# Side-chain replacements in a nanobody against a Labrenzia monooxygenase

## The starting design

The target was an antibiotic biosynthesis monooxygenase from Labrenzia sp. OB1, possibly a single domain of it, and the binder was a 124-residue nanobody.

Target sequence: MPSSLFIFAEIKPKPEHFKDAQKAIIGILDQTRAESGCRSFKLFEAPDQDTLYLFEEWQDQDALDQHHAQPYTSAVFKAYEGWLAQPPHILPLHGVK

Starting nanobody: QVQLVESGGGSVQAGGSLRLSCAASGSLSSLGLKAWFRQAPGKGREGVAVIYFKTYYADAVKGRFTISQDNAKNTLYLQMNSLKPEDTAMYYCAANYYSESEELVFDPSIYRYWGQGTQVTVSS

Predicted complex (target, then binder):
């Protein structure tokens, strides 16, 4: 099988917007997982509720690009401009073996 | 597929102003990472101004240049004031959907879409 593109994302909302940021991602989970190039898309929160984490697996870079071009993804990024304490840290990864 | 087209370049005397425009064929709002780069003859491309959740400026232009966007017009702008001869360069609009980190926003290698450039020439 072709290797996947994996994404680890660290999202640090302002404290007053943590739930807003969380709900925005939850609201796109079904649509995102239905994208033909999405192999996995999972949302986690740190136990102290100061950070959100995404672990994603995409068929390739084109699949990830198509996801970012979706209106629902774009709306999340736009909302996050006012909600995040810092820009997200997004780390592309390759599988090892 | 996103196409970027710059305009607004030209020749100007030192101390003058110019406003560059970058028209996007796709939705500019879906491109989370947007920037202006410049390249002087014999030099590499260097980042000038970036939008990625906030604005970032190279030290050489801070206080003189302003990056902005108009989502209704799907256009990215660079307002350049108090121009100096060392600002003479080809100016490029560049974009991507995201950056890996805040530290990389001036790195041209993370930008996927590039315009063809518009020339800015500042004479003494």
């Amino acid at each position: 099988m072709p290797s996947s593109l994996f994404i680890f994302a660290e999202i640090k909302p302002k404290p007053e917007h943590f739930k807003d940021a969380q709900k925005a991602i939850i609201g796109i989970l079904d649509q995102t997982r239905a994208e033909s190039g999405c192999r996995s898309f999972k949302l986690f929160e740190a136990p102290d509720q100061d950070t959100l984490y995404l672990f994603e697996e995409w068929q390739d870079q084109d699949a990830l690009d198509q996801h970012h071009a979706q209106p629902y993804t774009s709306a999340v990024f736009k909302a996050y401009e006012g909600w995040l304490a810092q820009p997200p840290h997004i780390l592309p990864l390759h599988g090892v073996k | 597929q996103v196409q970027l087209v710059e305009s607004g370049g030209g020749s100007v005397q030192a101390g003058g102003s110019l406003r560059l425009s970058c028209a996007a064929s796709g939705s500019l709002s879906s491109l989370g990472l947007k920037a202006w780069f410049r390249q002087a003859p014999g030099k590499g491309r260097e980042g000038v101004a970036v939008i990625y959740f906030k604005t970032y400026y190279a030290d050489a232009v801070k206080g003189r240049f302003t990056i902005s966007q108009d989502n209704a017009k799907n256009t990215l702008y660079l307002q350049m004031n108090s121009l100096k001869p060392e600002d003479t360069a080809m100016y490029y609009c560049a974009a991507n959907y995201y950056s890996e980190s805040e530290e990389l926003v001036f790195d041209p290698s993370i930008y996927r879409y590039w315009g063809q450039g518009t020339q800015v020439t500042v004479s003494s």

Residues are numbered sequentially along each chain, without an antibody numbering scheme. All structures and binding outcomes here came from computation, and none was measured experimentally.

The nanobody began with all three CDR loops on the target. In CDR1, Ser29 made a backbone hydrogen bond to target Ser74. In CDR2, Tyr52 rested on target Pro87, while Phe53 lay between the target's helical Phe77, Tyr80 and Glu81 and its loop residues Leu84, Pro87 and Pro88.

In CDR3, Tyr97 covered the target's helical Asp65, His68 and Ala69, and Tyr98 met Leu64, His68 and the strand residue Ile90. Glu100 formed a backbone-to-backbone hydrogen bond with target Ile90 and touched Pro92. Glu102 lay against target Pro87, and Arg112 formed a salt bridge with target Asp65.

Each design was built on and compared with the parent sequence, meaning the best one up to that point.

## Y52F

Y52F in CDR2 was predicted to be deleterious. Tyr52 had rested on target Pro87, but with phenylalanine the nanobody could not be placed reliably. Only a hydroxyl was removed, and it had no evident hydrogen bond to the target, so the contacts did not explain the loss.

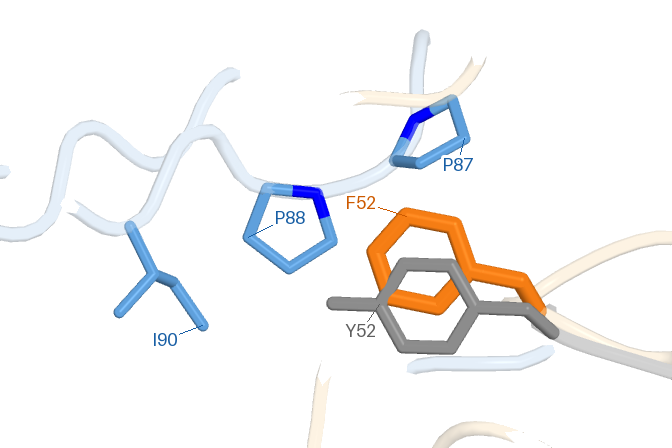
Y52F near target Pro87, Pro88 and Ile90, with the old side chain in gray, the new one in orange and target residues in blue. Only one of the repeated predictions is pictured each time, with dashes for its possible hydrogen bonds; only those that persist from model to model count as bonds in the text.

## Y98S

The CDR3 replacement Y98S was predicted to be strongly deleterious. Tyr98 had spanned target Leu64, His68 and Ile90, bridging helix and strand. No dependable complex emerged with serine, which was probably too short and polar to cover this largely hydrophobic patch.

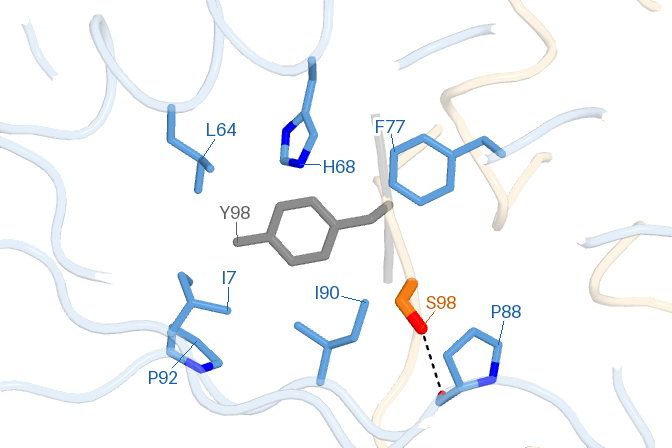
Y98S with target Leu64, His68, Ile90 and nearby residues.

## Y97R

For Y97R, also in CDR3, the prediction was strongly deleterious. The tyrosine had lain across target Asp65, His68 and Ala69, whereas arginine left the binding mode uncertain. A positive charge might seem suited to Asp65, but the ring's broad contact with the helix apparently mattered more.

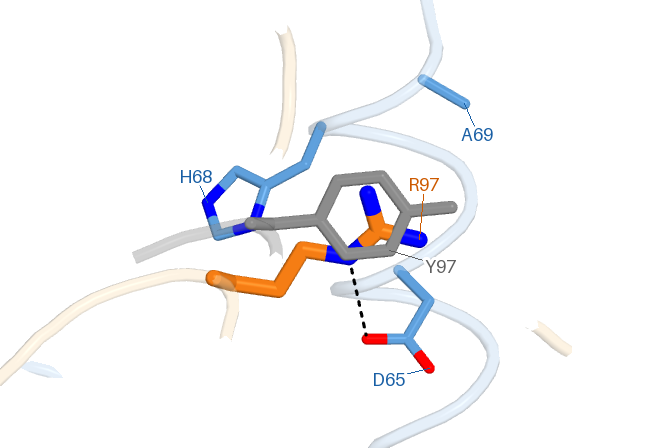
Y97R beside target Asp65, His68 and Ala69.

## E100Y, E102V, E103D and R112K

Together, E100Y, E102V, E103D and R112K in CDR3 were predicted to be neutral. Tyr100 touched target Ile90 and Pro92 but lacked the backbone hydrogen bond of Glu100. Val102 gave up the contact with target Pro87, and position 103 made no lasting contact with either side chain. Lys112 preserved the salt bridge to target Asp65. Small gains and losses may have cancelled, and the parent sequence was kept.

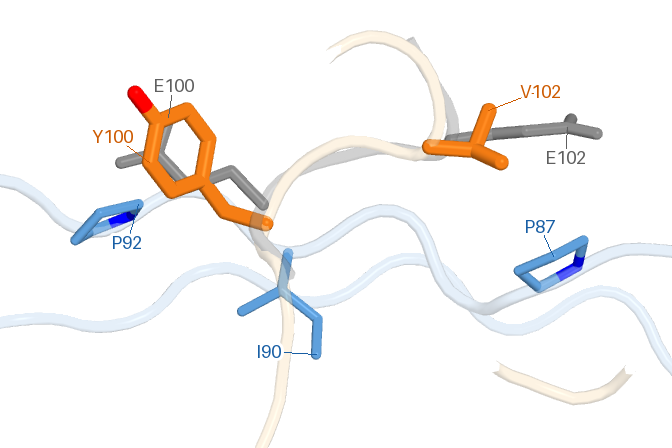
E100Y and E102V near target Pro87, Ile90 and Pro92.

## Y98L

Y98L was predicted to have a deleterious effect, though a smaller one than Y98S. The model no longer settled on an arrangement that could replace the tyrosine's contacts with target Leu64, His68 and Ile90. Hydrophobicity alone seemed insufficient, perhaps because leucine lacks the ring's reach and flat face.

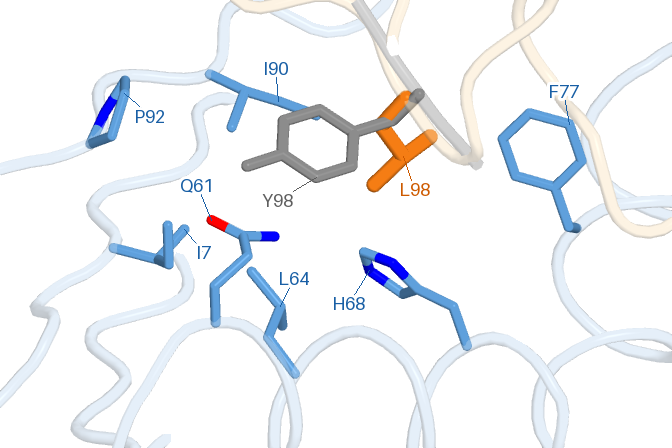
Y98L among target residues including Leu64, His68 and Ile90.

## E102V

On its own, E102V was predicted to be neutral. Valine touched target Pro87 as glutamate had, while the backbone hydrogen bond between binder Glu100 and target Ile90 disappeared. The charge at 102 thus appeared dispensable, but this short side chain reached nothing new and was not adopted.

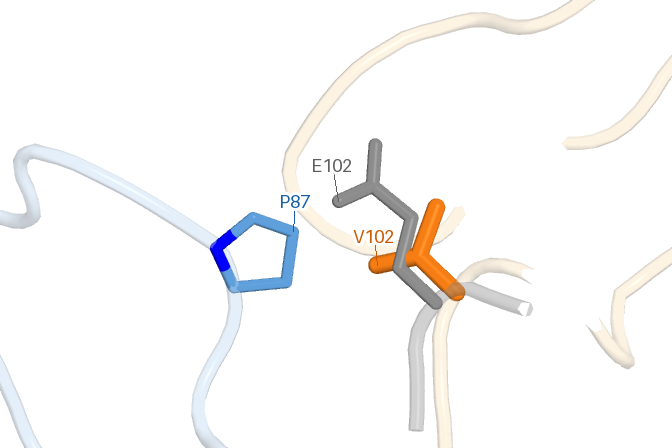
E102V next to target Pro87.

## Y97K

A strongly deleterious outcome was predicted for Y97K. Where tyrosine had covered target Asp65, His68 and Ala69, lysine yielded no trustworthy placement. As with arginine, a flexible cationic chain seemed a poor substitute for a ring on this helix.

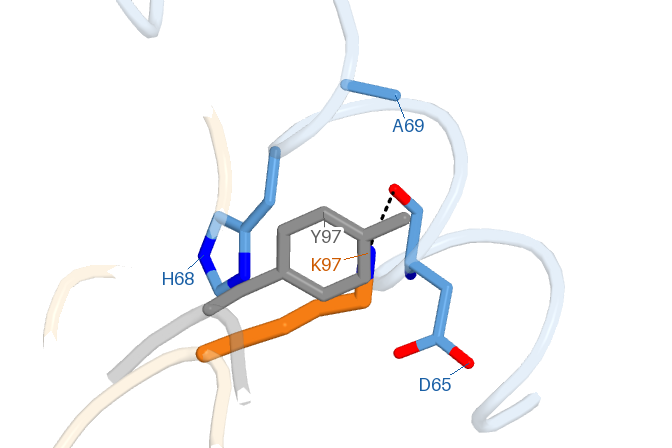
Y97K beside target Asp65, His68 and Ala69.

## Y98N

Y98N was predicted to be deleterious. The complex became ill-defined without the tyrosine against target Leu64, His68 and Ile90. Serine, leucine and asparagine differ in polarity but are all smaller and non-aromatic, which suggested that the site needed the bulk of a ring.

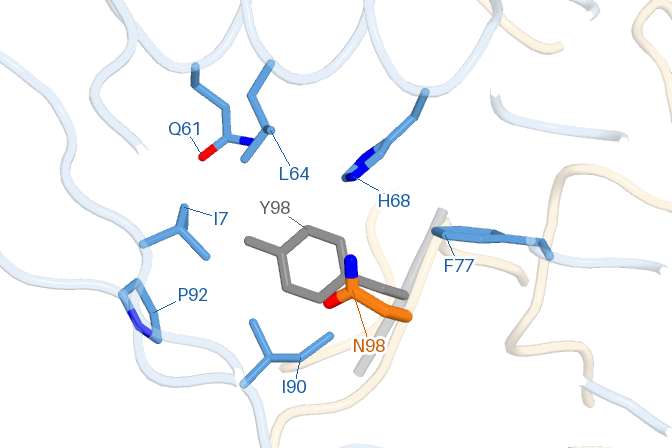
Y98N among target residues including Leu64, His68 and Ile90.

## E102L

E102L was predicted to be beneficial and entered the parent sequence. Leucine kept the contact with target Pro87 and also reached His89. Binder Tyr52 gained contact with target Pro88 and a hydrogen bond to its backbone, although Glu100 lost its bond to target Ile90. Since valine had been neutral, leucine's longer nonpolar reach was a likelier cause than simply removing the charge.

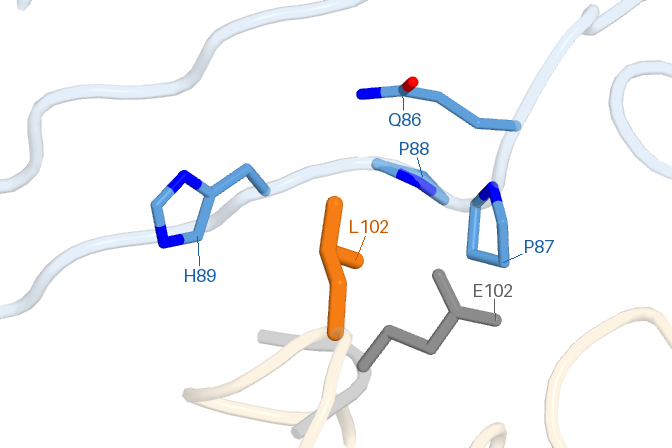
E102L with target Gln86, Pro87, Pro88 and His89.

## S30A, F53K, L102E and R112K

The combination of S30A, F53K, L102E and R112K was predicted to be strongly deleterious, and it gave no reliable complex. In the parent sequence, Ser30 had hydrogen-bonded to target Ser74, Phe53 had lain between helix and loop, Leu102 had touched target Pro87 and His89, and Arg112 had met target Gln61 and Asp65. Reversing E102L probably contributed, as might placing lysine among the target's rings, but the effects could not be separated.

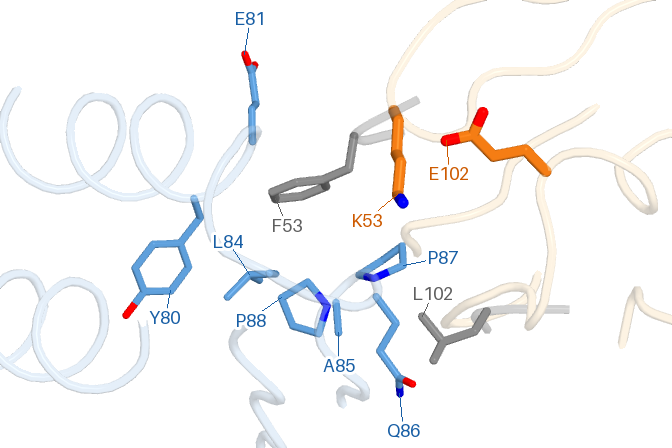
F53K and L102E near target Tyr80, Glu81, Leu84, Pro87 and Pro88.

## Y52L

With Y52L, the predicted effect was strongly deleterious. Tyr52 had been touching target Pro87 and Pro88 and hydrogen-bonding to the Pro88 backbone, and the leucine design found no clear binding mode. Aromatic faces stack well against proline, and leucine offered neither that face nor a hydroxyl.

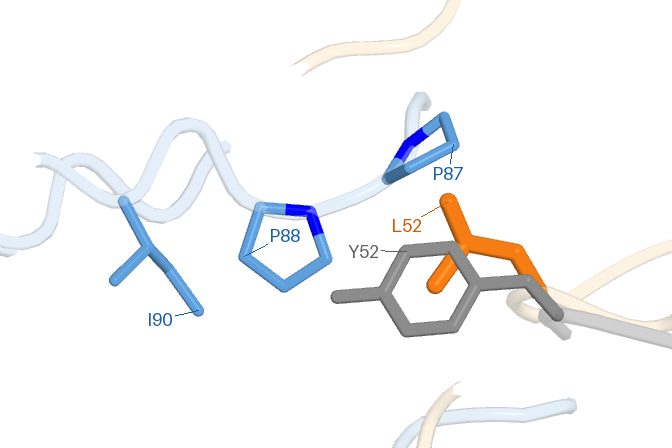
Y52L near target Pro87, Pro88 and Ile90.

## G32Q

In CDR1, G32Q was predicted to be beneficial, and it was carried forward. Glycine had made no persistent contact, whereas glutamine lay against the target's helical Phe77. Its methylenes and flat amide can both rest on an aromatic ring, so the gain plausibly came from filling unused space.

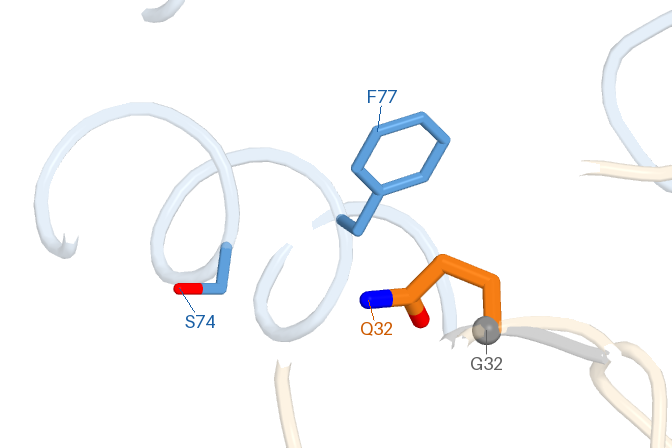
G32Q with target Ser74 and Phe77.

## L31F, F53W, S99L and E100W

As a group, L31F, F53W, S99L and E100W were predicted to be beneficial, and all four joined the parent sequence. Compared with phenylalanine, Trp53 left target Phe77 but added Leu84 and Gln86, retaining Tyr80, Glu81, Pro87 and Pro88. Trp100 touched target Pro92 as glutamate had. Leu99 only grazed target Ile90, where serine had brushed Pro88 too, and position 31 still made no consistent contact.

Elsewhere, binder Tyr98 gained a hydrogen bond to target Gln61, and Tyr113 came against target Asp65. Tyr52 lost both its hydrogen bond and its packing with target Pro88, and Leu102 left Pro87. This design alone could not assign credit to any one replacement.

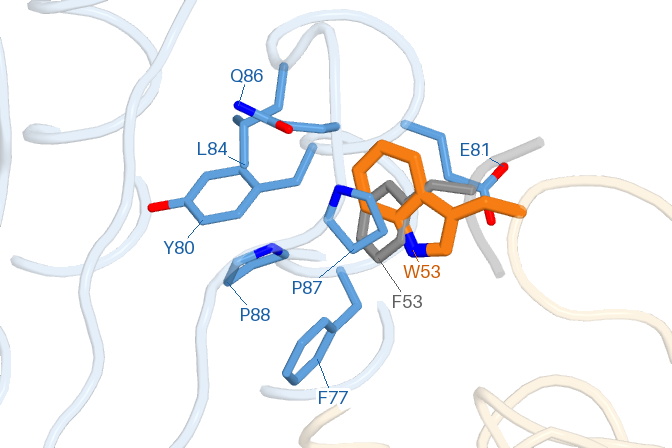
F53W among target Phe77, Tyr80, Glu81, Leu84, Gln86, Pro87 and Pro88.

## S30L, W53Q, Y98E and Y113F

The design carrying S30L, W53Q, Y98E and Y113F was predicted to be strongly deleterious, with no credible docking arrangement. It removed the side chains that had hydrogen-bonded to target Ser74, Gln61 and Asp65, along with the large ring at 53. Glutamate at 98 also put a charge where a ring had met target Leu64 and Ile90. Any of these could have contributed.

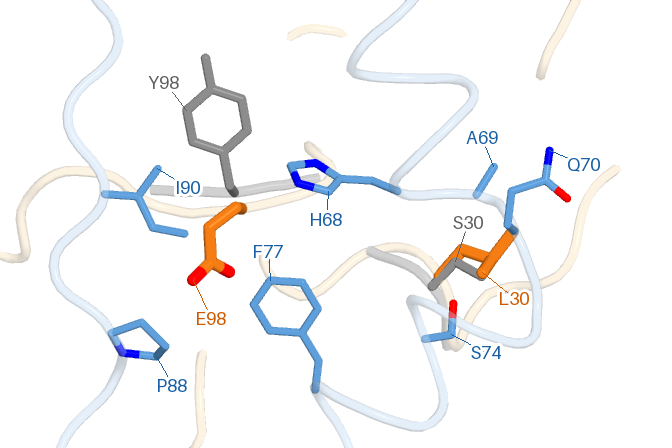
Y98E and S30L laid onto the parent's pose, near target His68, Ser74, Phe77 and Ile90.

## S30R, W53V, Y97F and R112K

Combining S30R, W53V, Y97F and R112K was predicted to be strongly deleterious. The nanobody's position became uncertain after changes to residues that had contacted target Ser74, the Tyr80 to Pro88 region, His68, and the acidic Asp62 and Asp65. Shrinking Trp53 to valine was a plausible cause, but the milder Y97F and R112K could be neither blamed nor cleared.

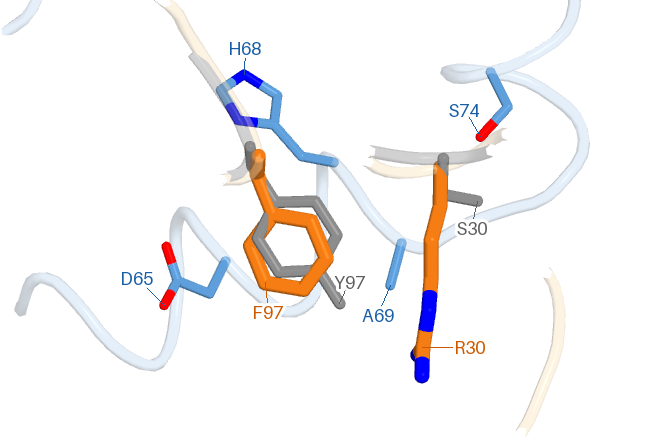
S30R and Y97F laid onto the parent's pose, beside target Asp65, His68, Ala69 and Ser74.

## R112M

R112M in CDR3 was predicted to be strongly deleterious. Arg112 had leaned on target Gln61 and formed salt bridges with Asp62 and Asp65, and methionine produced no convincing complex. Methionine is long but uncharged, and lysine had kept the Asp65 bridge in an earlier neutral combination, so positive charge was probably the important feature.

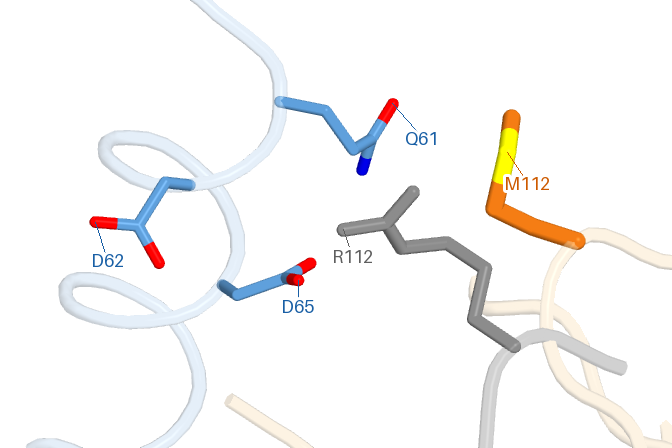
R112M facing target Gln61, Asp62 and Asp65.

## W53F

The reversion W53F was predicted to be deleterious. Phenylalanine stayed on the target loop at Leu84, Gln86 and Pro87 and added Ala85, but it lost Tyr80, Glu81 and Pro88. This isolated a benefit of tryptophan in this parent sequence, probably because its larger ring system spanned both helix and loop.

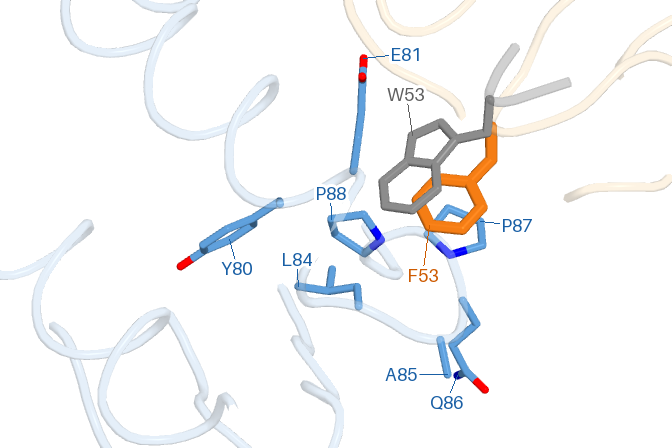
W53F with target Tyr80, Glu81 and the loop from Leu84 to Pro88.

## Y113G

For Y113G in CDR3, the predicted outcome was strongly deleterious. Tyr113 had both rested against and hydrogen-bonded to target Asp65, while glycine made no sustained contact. Binder Tyr98 also lost its hydrogen bond to target Gln61 and its contact with Pro92, suggesting that Tyr113 helped hold CDR3 in position.

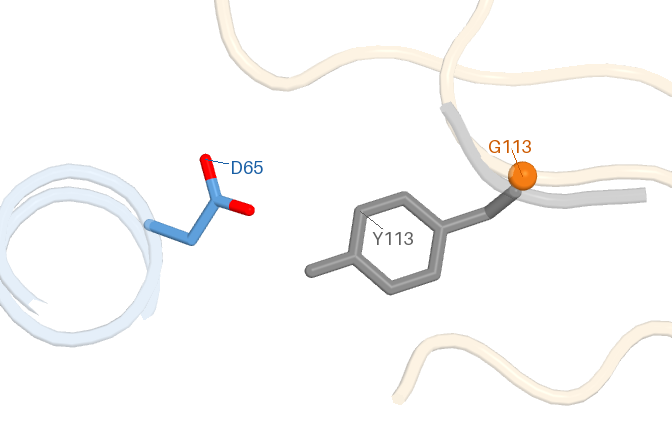
Y113G near target Asp65.

## Y52I

Y52I was predicted to be strongly deleterious. In this parent sequence Tyr52 touched only target Pro87, yet isoleucine left the complex unresolved. Both aliphatic replacements carried larger penalties than phenylalanine, though in different parents, which was consistent with a preference for a ring against proline.

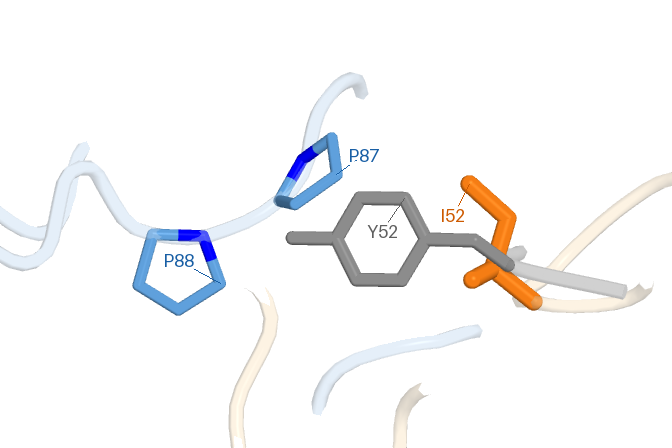
Y52I laid onto the parent's pose, next to target Pro87 and Pro88.

## The resulting nanobody

The best design carried L31F, G32Q, F53W, S99L, E100W and E102L. Its predicted binding was far better than that of the starting design, and its modelled interface was moderately confident.

Final nanobody: QVQLVESGGGSVQAGGSLRLSCAASGSLSSFQLKAWFRQAPGKGREGVAVIYWKTYYADAVKGRFTISQDNAKNTLYLQMNSLKPEDTAMYYCAANYYLWSLELVFDPSIYRYWGQGTQVTVSS

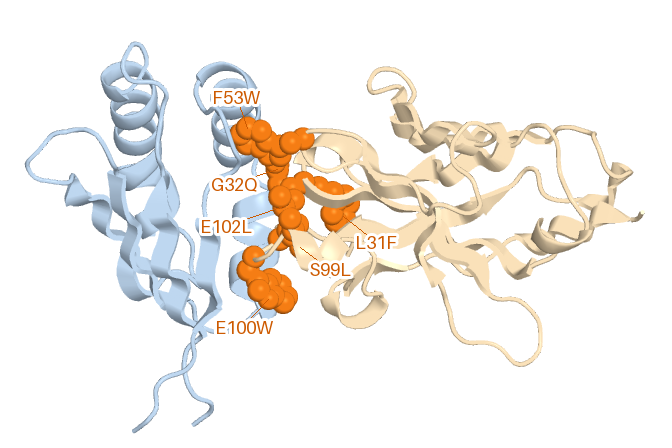
The whole final complex, with the target in pale blue, the binder in pale orange and side chains that differ from the start as orange spheres.

## What this target wants from a binder

The predictions favored aromatic side chains at the core of the interface. Binder Trp53 spanned the target's helix and loop from Tyr80 to Pro88, and Tyr52 rested on Pro87. Tyr97 covered target Asp65, His68 and Ala69, while Tyr98 joined Leu64 and His68 to Ile90 and Pro92 and hydrogen-bonded to Gln61. At the target's acidic patch, they favored a positive charge at binder position 112, with arginine reaching both Asp62 and Asp65, and Tyr113 alongside on Asp65.

Around the edges, the predictions favored glutamine over glycine at 32, against target Phe77, and leucine over glutamate or valine at 102. Ser30 hydrogen-bonded to target Ser74 but was never changed alone, and Phe31, Leu99 and Trp100 were supported only as part of a group.

The predictions argued against smaller or non-aromatic side chains at 52 and 98, basic ones at 97, a smaller ring at 53, an uncharged residue at 112 and glycine at 113. Even a change as modest as removing the hydroxyl of Tyr52 was computed to weaken binding.